The target is a DUF192 domain-containing protein from Gammaproteobacteria.

Target sequence: MRLQSYARNLRLALALCMLVIPSTSNLVGQLASPLYERPQQALRIHTTDGSIVHLKTVIVSNREDMRRGLMHVTHLPLNMTMLFVYERPRPASMWMKNTLISLDMWWIDTNFTVQHIAHQTKPLSLDPIGLDEPVRAVLEINAGLSRMLGVSKGAKVELVR

Starting binder: PPDISWLRPFLLSDDNAVFHDAVYIISQLIIEYIDEASISDMEKYLKLIDRIVEESKKRGFEELYKLMKEARKALRKMIKEKKKQ

Predicted complex (target, then binder):
């Protein structure tokens, strides 16, 4: 019917927009080794005010990938994150060594609840950032997005599949 | 559908890479969720598309500008058709 035809035209126009945008080449180049070769997983963030935010993540769990993190990255797509997952809960100390973009960092407990957020970390800083309490994961996202998305302590993080 | 209005400020970024990233993500999410979008959701999507049309013209991105005008036209027709129900 007419509504389905308009929806098809909308989808076609938007899909063609995505093809003419150059940013997909930059994403691949900027995330060359660890992120380029890894599947991206969907995240749902349940904010404390009841909103649901949709993000994507690359999970890193081995020592080499954790050490590299987002080092040398010059652009992180707005809905992209990196999730550092520890085999067992442990204190997590992060830093901004060789990290060229400012980030927000979320410390996530064993129930996948956000316990702490470090906002707008300083690029290239060697100062350690962390909690003494054990955490299950740390999430890194573009600086300032945590507040913009309404994400604070108590938010729930859900890996989809 | 998820609220994608949080992407709007990035459409005004002086960094074209940030602008293009926002356009890409907005386009992808509208494609994914348009079938379940309410009239209110569609009006929010239209505001984002309007801004992309304006910014694409200002920045001289002619192909993107033309394609986003077609998207705007299709979405306006969808809103009008759905309001008849």
């Amino acid at each position: 019917m007419r509504l389905q035809s308009y929806a098809r035209n909308l989808r076609l126009a938007l899909a063609l927009c995505m093809l003419v945008i150059p940013s997909t080449s930059n994403l691949v180049g900027q995330l060359a080794s660890p992120l380029y070769e890894r599947p991206q997983q969907a995240l749902r963030i349940h904010t404390t005010d009841g909103s649901i935010v949709h993000l994507k993540t690359v999970i890193v769990s081995n020592r080499e990938d954790m050490r590299r993190g987002l080092m040398h990255v010059t652009h992180l797509p707005l809905n992209m994150t990196m999730l550092f997952v520890y085999e067992r809960p442990r204190p997590a100390s992060m830093w901004m060594k060789n990290t060229l973009i400012s980030l927000d960092m979320w410390w996530i407990d064993t129930n996948f609840t956000v316990q702490h957020i470090a906002h707008q970390t300083k690029p290239l800083s060697l100062d350690p950032i962390g909690l003494d309490e054990p955490v299950r994961a740390v999430l890194e996202i573009n600086a300032g997005l945590s507040r913009m998305l309404g994400v604070s302590k108590g938010a729930k993080v859900e890996l989809v599949r | 559908p998820p609220d994608i209005s949080w992407l709007r400020p990035f459409l005004l970024s002086d960094d074209n890479a940030v602008f293009h990233d926002a356009v890409y993500i907005i386009s992808q999410l509208i494609i994914e969720y348009i079938d379940e979008a309410s009239i209110s959701d569609m009006e929010k999507y239209l505001k984002l598309i309007d801004r992309i049309v304006e910014e694409s013209k200002k920045r001289g991105f002619e192909e993107l500008y033309k394609l986003m005008k077609e998207a705007r036209k299709a979405l306006r027709k969808m809103i009008k058709e759905k309001k008849k129900q």

Every structure and outcome here comes from a computer prediction, and none has been measured in an experiment.

The first design changes the binder's isoleucine 31 to valine and methionine 78 to tryptophan, and it ranks about level with the start. Both positions face the helix at the target's N-terminus. Valine keeps the target's Arg11 and Leu14 but loses Ala15 and a hydrogen bond, while tryptophan covers the same Leu3, Tyr6, Ala7 and Leu10 as methionine. The starting binder remains the running best.

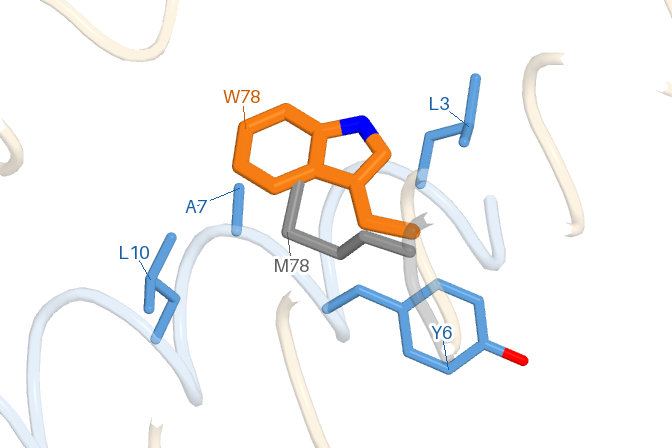
Methionine 78 to tryptophan beside the target's Leu3, Tyr6, Ala7 and Leu10, with the old side chain gray, the new one orange and target residues blue. These views use one predicted model apiece and draw its polar contacts as dashes; the text goes by what most predictions agree on, which may be fewer bonds.

With glutamine 28 to lysine and methionine 68 to phenylalanine, the binder is predicted to bind far worse. Glutamine rests against the target's Met18, which lysine hardly reaches. Phenylalanine keeps methionine's partners, the target's Leu14 and Cys17, though a rigid ring may fit there less easily. Neither mutation is kept.

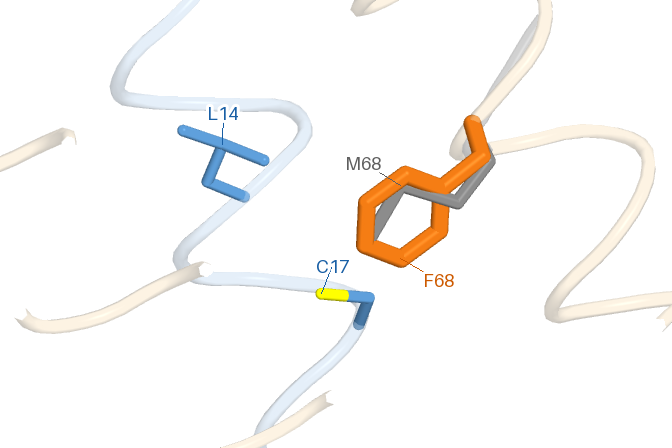
Methionine 68 to phenylalanine near the target's Leu14 and Cys17, with the old binder laid onto the new pose.

Aspartate 21 to glutamate and serine 27 to phenylalanine, both in the binder's second helix, come out ahead in the prediction. The longer glutamate keeps aspartate's hydrogen bond to the backbone of the target's Leu78 and adds one to His75. Serine meets the target's Leu14 and Met18, while phenylalanine also reaches Cys17 and Ile21, a greasy patch that should suit an aromatic ring. Either could drive the gain, and both enter the running best.

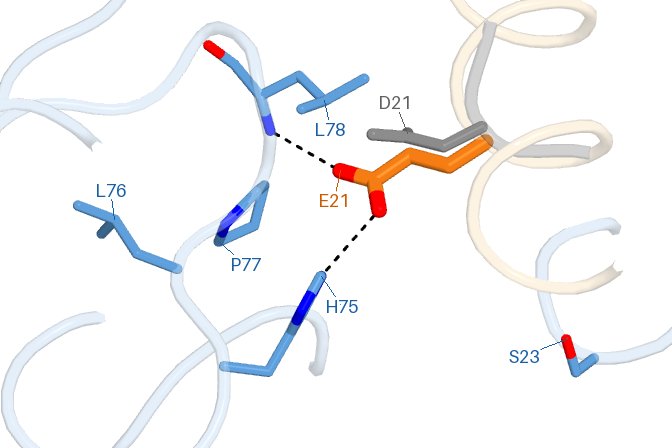
Aspartate 21 to glutamate beside the target's His75, Leu76, Pro77 and Leu78.

Changing proline 2 to isoleucine and leucine 67 to glutamate ranks higher again. Near the binder's N-terminus, proline touches only the target's His54, whereas isoleucine also lies against Ile52 on the same strand. Glutamate, in the binder's fourth helix, keeps the target's Cys17 but gives up Leu16 and Val20. The added hydrophobic contact makes isoleucine the likelier source of the gain, and both mutations are carried forward.

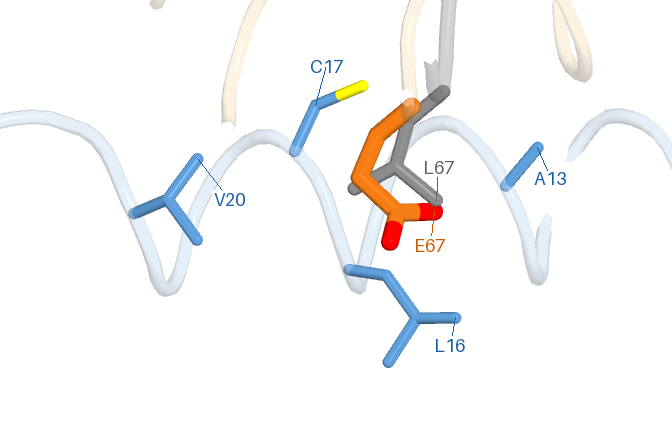
Leucine 67 to glutamate near the target's Ala13, Leu16, Cys17 and Val20.

Alanine 17 to serine with leucine 29 to glycine is predicted to bind worse, so the pair is dropped. Position 17 has no lasting target contact in either form. Leucine 29 leans on the target's His54, and glycine removes that contact while probably making the second helix less stable.

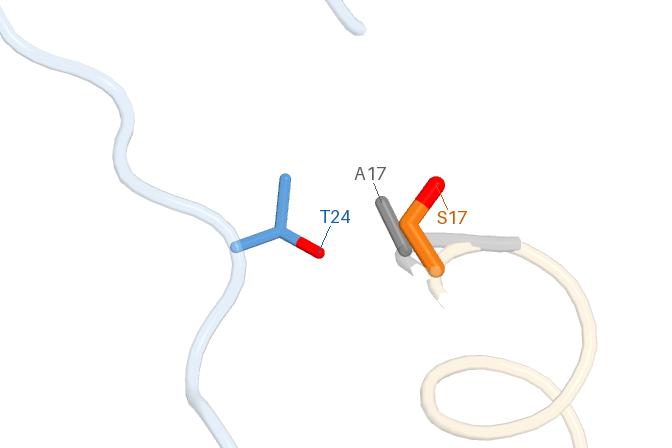
Alanine 17 to serine, with the target's Thr24.

The next design takes glutamate 21 to leucine and methionine 78 to tyrosine, and falls far behind the running best. The prediction cannot place this binder reliably, so its contacts are unknown. Leucine cannot make glutamate's hydrogen bonds to the target's His75 and Leu78. That seems the likelier problem, since position 78 has already held a large ring with no overall loss.

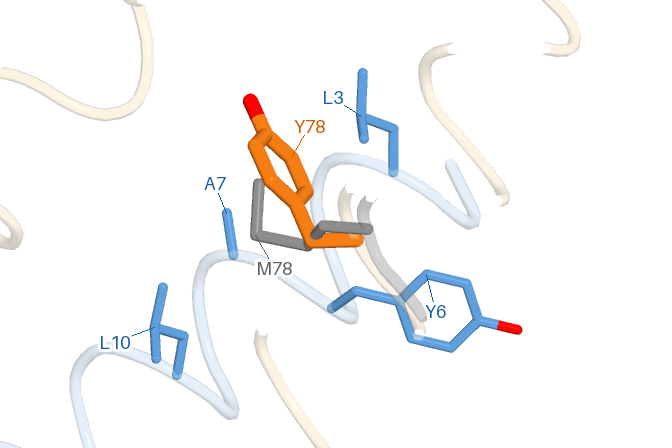
Methionine 78 to tyrosine by the target's Leu3, Tyr6, Ala7 and Leu10, with the variant laid onto the earlier pose.

Serine 38 to asparagine and glutamate 67 to tryptophan together rank higher, giving a new running best. Position 38 sits in a loop and stays clear of the target. At 67, glutamate's contact with the target's Cys17 gives way to tryptophan against Leu16, plausibly a better match for this nonpolar surface. The binder's Ile2 also picks up the target's Val53.

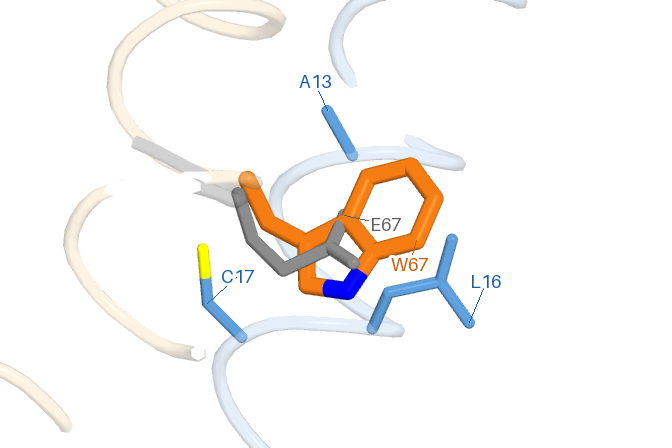
Glutamate 67 to tryptophan beside the target's Ala13, Leu16 and Cys17.

Glutamate 63 to arginine and alanine 74 to arginine come out behind in the prediction and are set aside. Position 63 touches the target's Val20 either way. Arg74 keeps alanine's contacts with the target's Asn9 and Leu10, adding Ala13 and a hydrogen bond to the Asn9 backbone. However, the binder's Ala71 loses the target's Leu14 and its Met78 loses Leu10, so the long side chain may disturb the packing around it.

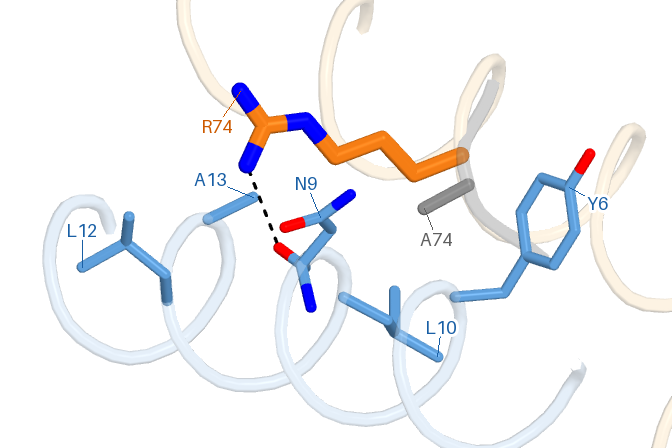
Alanine 74 to arginine among the target's Tyr6, Asn9, Leu10, Leu12 and Ala13.

Swapping isoleucine 2 to methionine and leucine 75 to isoleucine ranks far lower than the running best. Methionine holds only His54 on the target's strand, letting go of Ile52 and Val53, and the binder's Tyr33 loses its hydrogen bond to the target's Arg44. Position 75 still meets the target's Leu10. The visible damage is around the strand, which may prefer a branched side chain at 2.

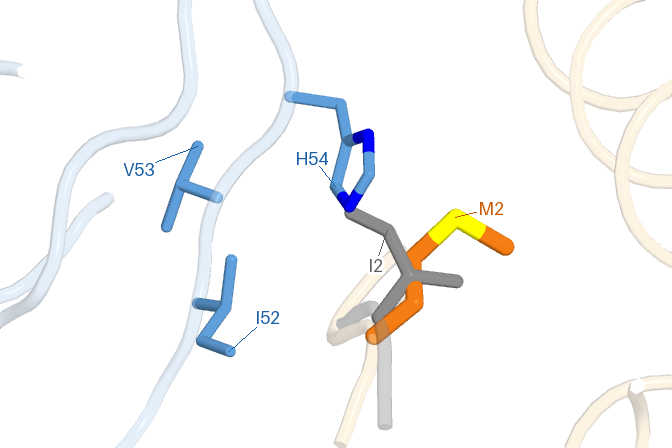
Isoleucine 2 to methionine against the target's Ile52, Val53 and His54.

A design with glutamate 21 to methionine and isoleucine 30 to proline is predicted to bind far worse and is discarded. No dependable pose emerges. Methionine lacks the carboxylate that bonds to the target's His75 and Leu78. Proline replaces a side chain resting on the target's Leu14 and is likely to kink the second helix, so either mutation could be responsible.

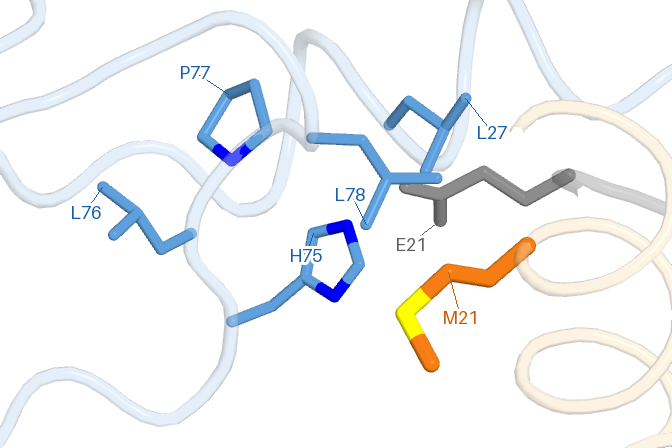
Glutamate 21 to methionine near the target's Leu27, His75, Pro77 and Leu78.

Isoleucine 25 to leucine with tryptophan 67 to leucine ranks lower, leaving the running best unchanged. Position 25 keeps the target's Leu78 and Asn79, and Leu67 touches Cys17 and Val20 as well as tryptophan's partner, Leu16. The losses appear elsewhere, as the binder's Ile2, Leu29 and Tyr33 each give up a contact with the target's strands. Touching more residues at one position does not guarantee a better overall fit.

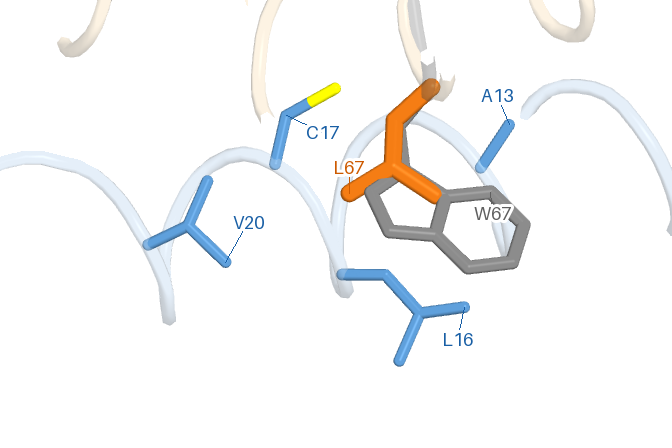
Tryptophan 67 to leucine beside the target's Ala13, Leu16, Cys17 and Val20.

Reverting isoleucine 2 to proline and phenylalanine 27 to serine puts the design far behind in the prediction. Proline loses the target's Ile52 and Val53, and serine loses Cys17 and Ile21. Two separate hydrophobic contact areas shrink at once, so the cost cannot be divided between them. The running best keeps Ile2 and Phe27.

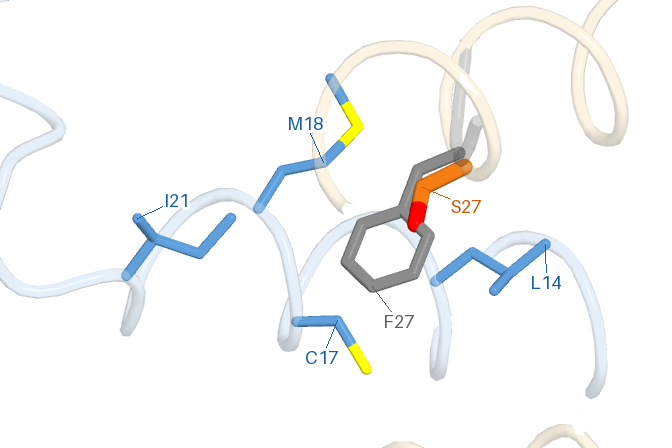
Phenylalanine 27 to serine facing the target's Leu14, Cys17, Met18 and Ile21.

Aspartate 35 to phenylalanine and leucine 64 to isoleucine rank far lower and are not kept. The binder's placement becomes uncertain. Aspartate forms a salt bridge with the target's Arg11, which phenylalanine cannot do. Leucine 64 sits against the target's Cys17, and isoleucine's different branching could also contribute.

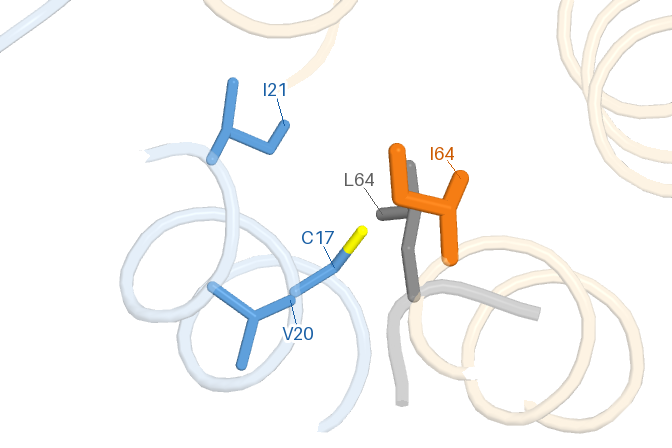
Leucine 64 to isoleucine near the target's Cys17, Val20 and Ile21.

With glutamate 21 to aspartate and tyrosine 24 to threonine, the design is predicted to bind worse than the running best. The shorter acid still bonds to the backbone of the target's Leu78 but loses the hydrogen bond to His75. Threonine only grazes the target's Met18 and Ile21, which tyrosine's ring covers.

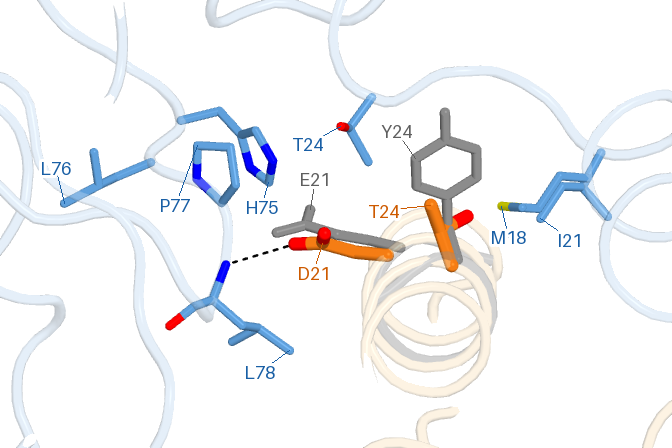
Glutamate 21 to aspartate and tyrosine 24 to threonine, with the target's Met18, Ile21, His75, Pro77 and Leu78.

Pairing glutamate 21 to lysine with the same tyrosine 24 to threonine ranks far below the running best. Lysine loses both hydrogen bonds and rests on the target's Thr74 instead, threonine again makes little contact, and the binder's Ile2 leaves the target's strand. This design differs from the previous one only at 21, so the steeper fall points to a preference for an acid over lysine.

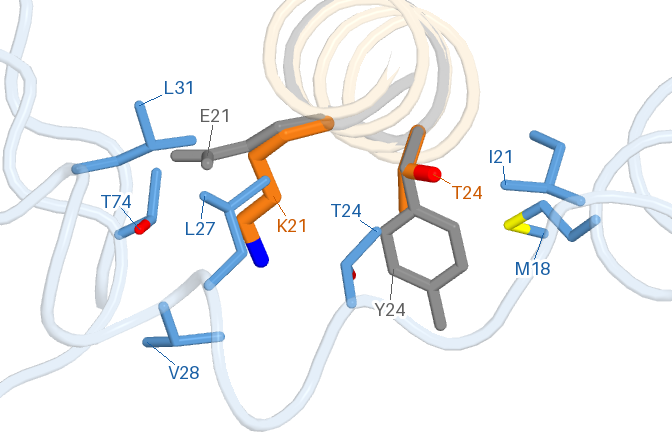
Glutamate 21 to lysine and tyrosine 24 to threonine near the target's Met18, Ile21 and Thr74, with the old binder laid onto the new pose.

Phenylalanine 27 to tryptophan and aspartate 35 to tyrosine come out far behind in the prediction and are dropped. Again there is no trustworthy pose. Tryptophan may be too bulky for phenylalanine's place between the target's Leu14 and Ile21, but tyrosine also removes the charge that pairs with Arg11, so the ring's size alone cannot be blamed.

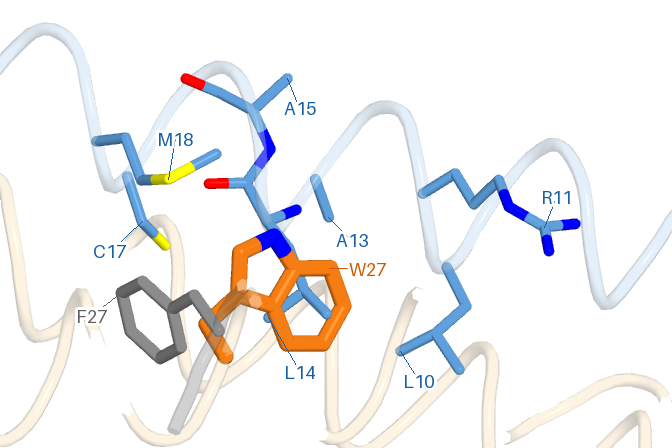
Phenylalanine 27 to tryptophan near the target's Leu14, Cys17 and Met18, with the variant laid onto the earlier pose.

Isoleucine 25 to leucine, this time with phenylalanine 27 to glutamine, is predicted to bind far worse than the running best. Leucine keeps the target's Asn79 but slips off Leu78. Glutamine, like serine, reaches only the target's Leu14 and Met18, leaving Cys17 and Ile21. This again suggests that the patch favors a nonpolar ring over a polar side chain.

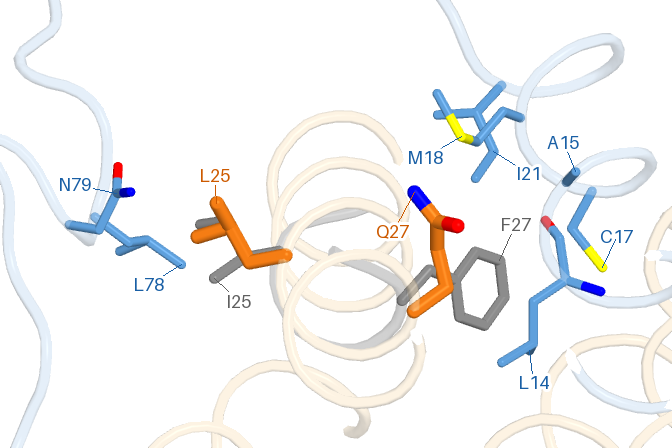
Phenylalanine 27 to glutamine and isoleucine 25 to leucine, with the target's Leu14, Cys17, Met18, Ile21, Leu78 and Asn79.

Glutamate 21 to proline with glutamate 81 to valine ranks far lower and is not carried forward. Proline makes neither of glutamate's hydrogen bonds and lands by the target's Leu27 and Leu100, suggesting a shifted pose. Valine keeps the target's Leu3 and Tyr6 but loses Arg2, whose positive charge suits glutamate. The binder's N-terminus also comes away from the target's Ile52.

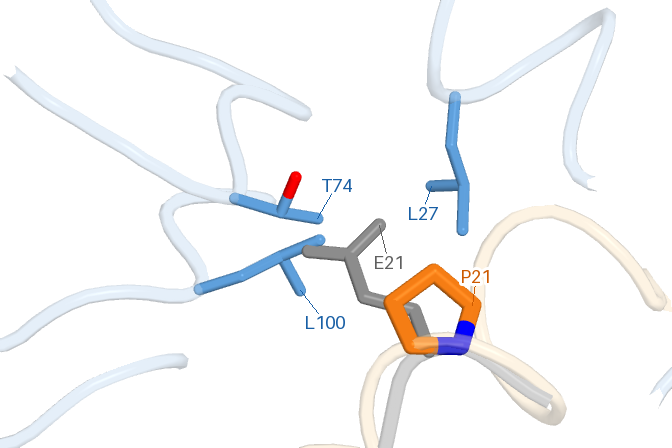
Glutamate 21 to proline near the target's Leu27, Thr74 and Leu100, with the old binder laid onto the new pose.

The best design overall carries Ile2, Glu21, Phe27, Asn38 and Trp67. It is predicted to bind far better than the start, with a confidently modelled interface.

Final binder: PIDISWLRPFLLSDDNAVFHEAVYIIFQLIIEYIDEANISDMEKYLKLIDRIVEESKKRGFEELYKWMKEARKALRKMIKEKKKQ

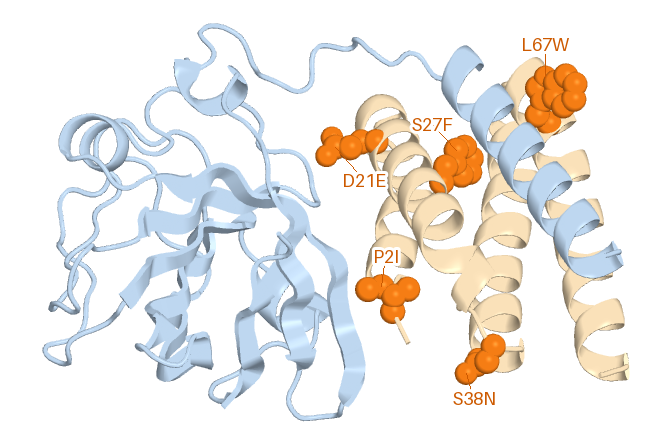
The final complex, with the target pale blue, the binder pale orange and side chains that differ from the start as orange spheres.

Against the target's N-terminal helix and the Ile21 just beyond it, the predictions favor broad hydrophobic cover: phenylalanine at binder position 27, tyrosine at 24 and tryptophan at 67, backed by Met68 and Met78. They favor isoleucine at 2, along the target's Ile52 to His54, with the binder's Leu29 and Tyr33 also meeting His54. The binder's Trp6 and Phe10 cover the target's Leu78 and Leu145, though neither was varied.

The preferred polar anchors are acids: glutamate at binder position 21 for the target's His75 and Leu78 backbone, and aspartate at 35 for Arg11. Every design without an acid at either position ranks far lower. The predictions also disfavor small or polar replacements for the rings at 24 and 27, glycine or proline in the second helix, and arginines at 63 and 74. Because the mutations come in pairs, most of these preferences remain inferences, and the best supported is the acid at 21.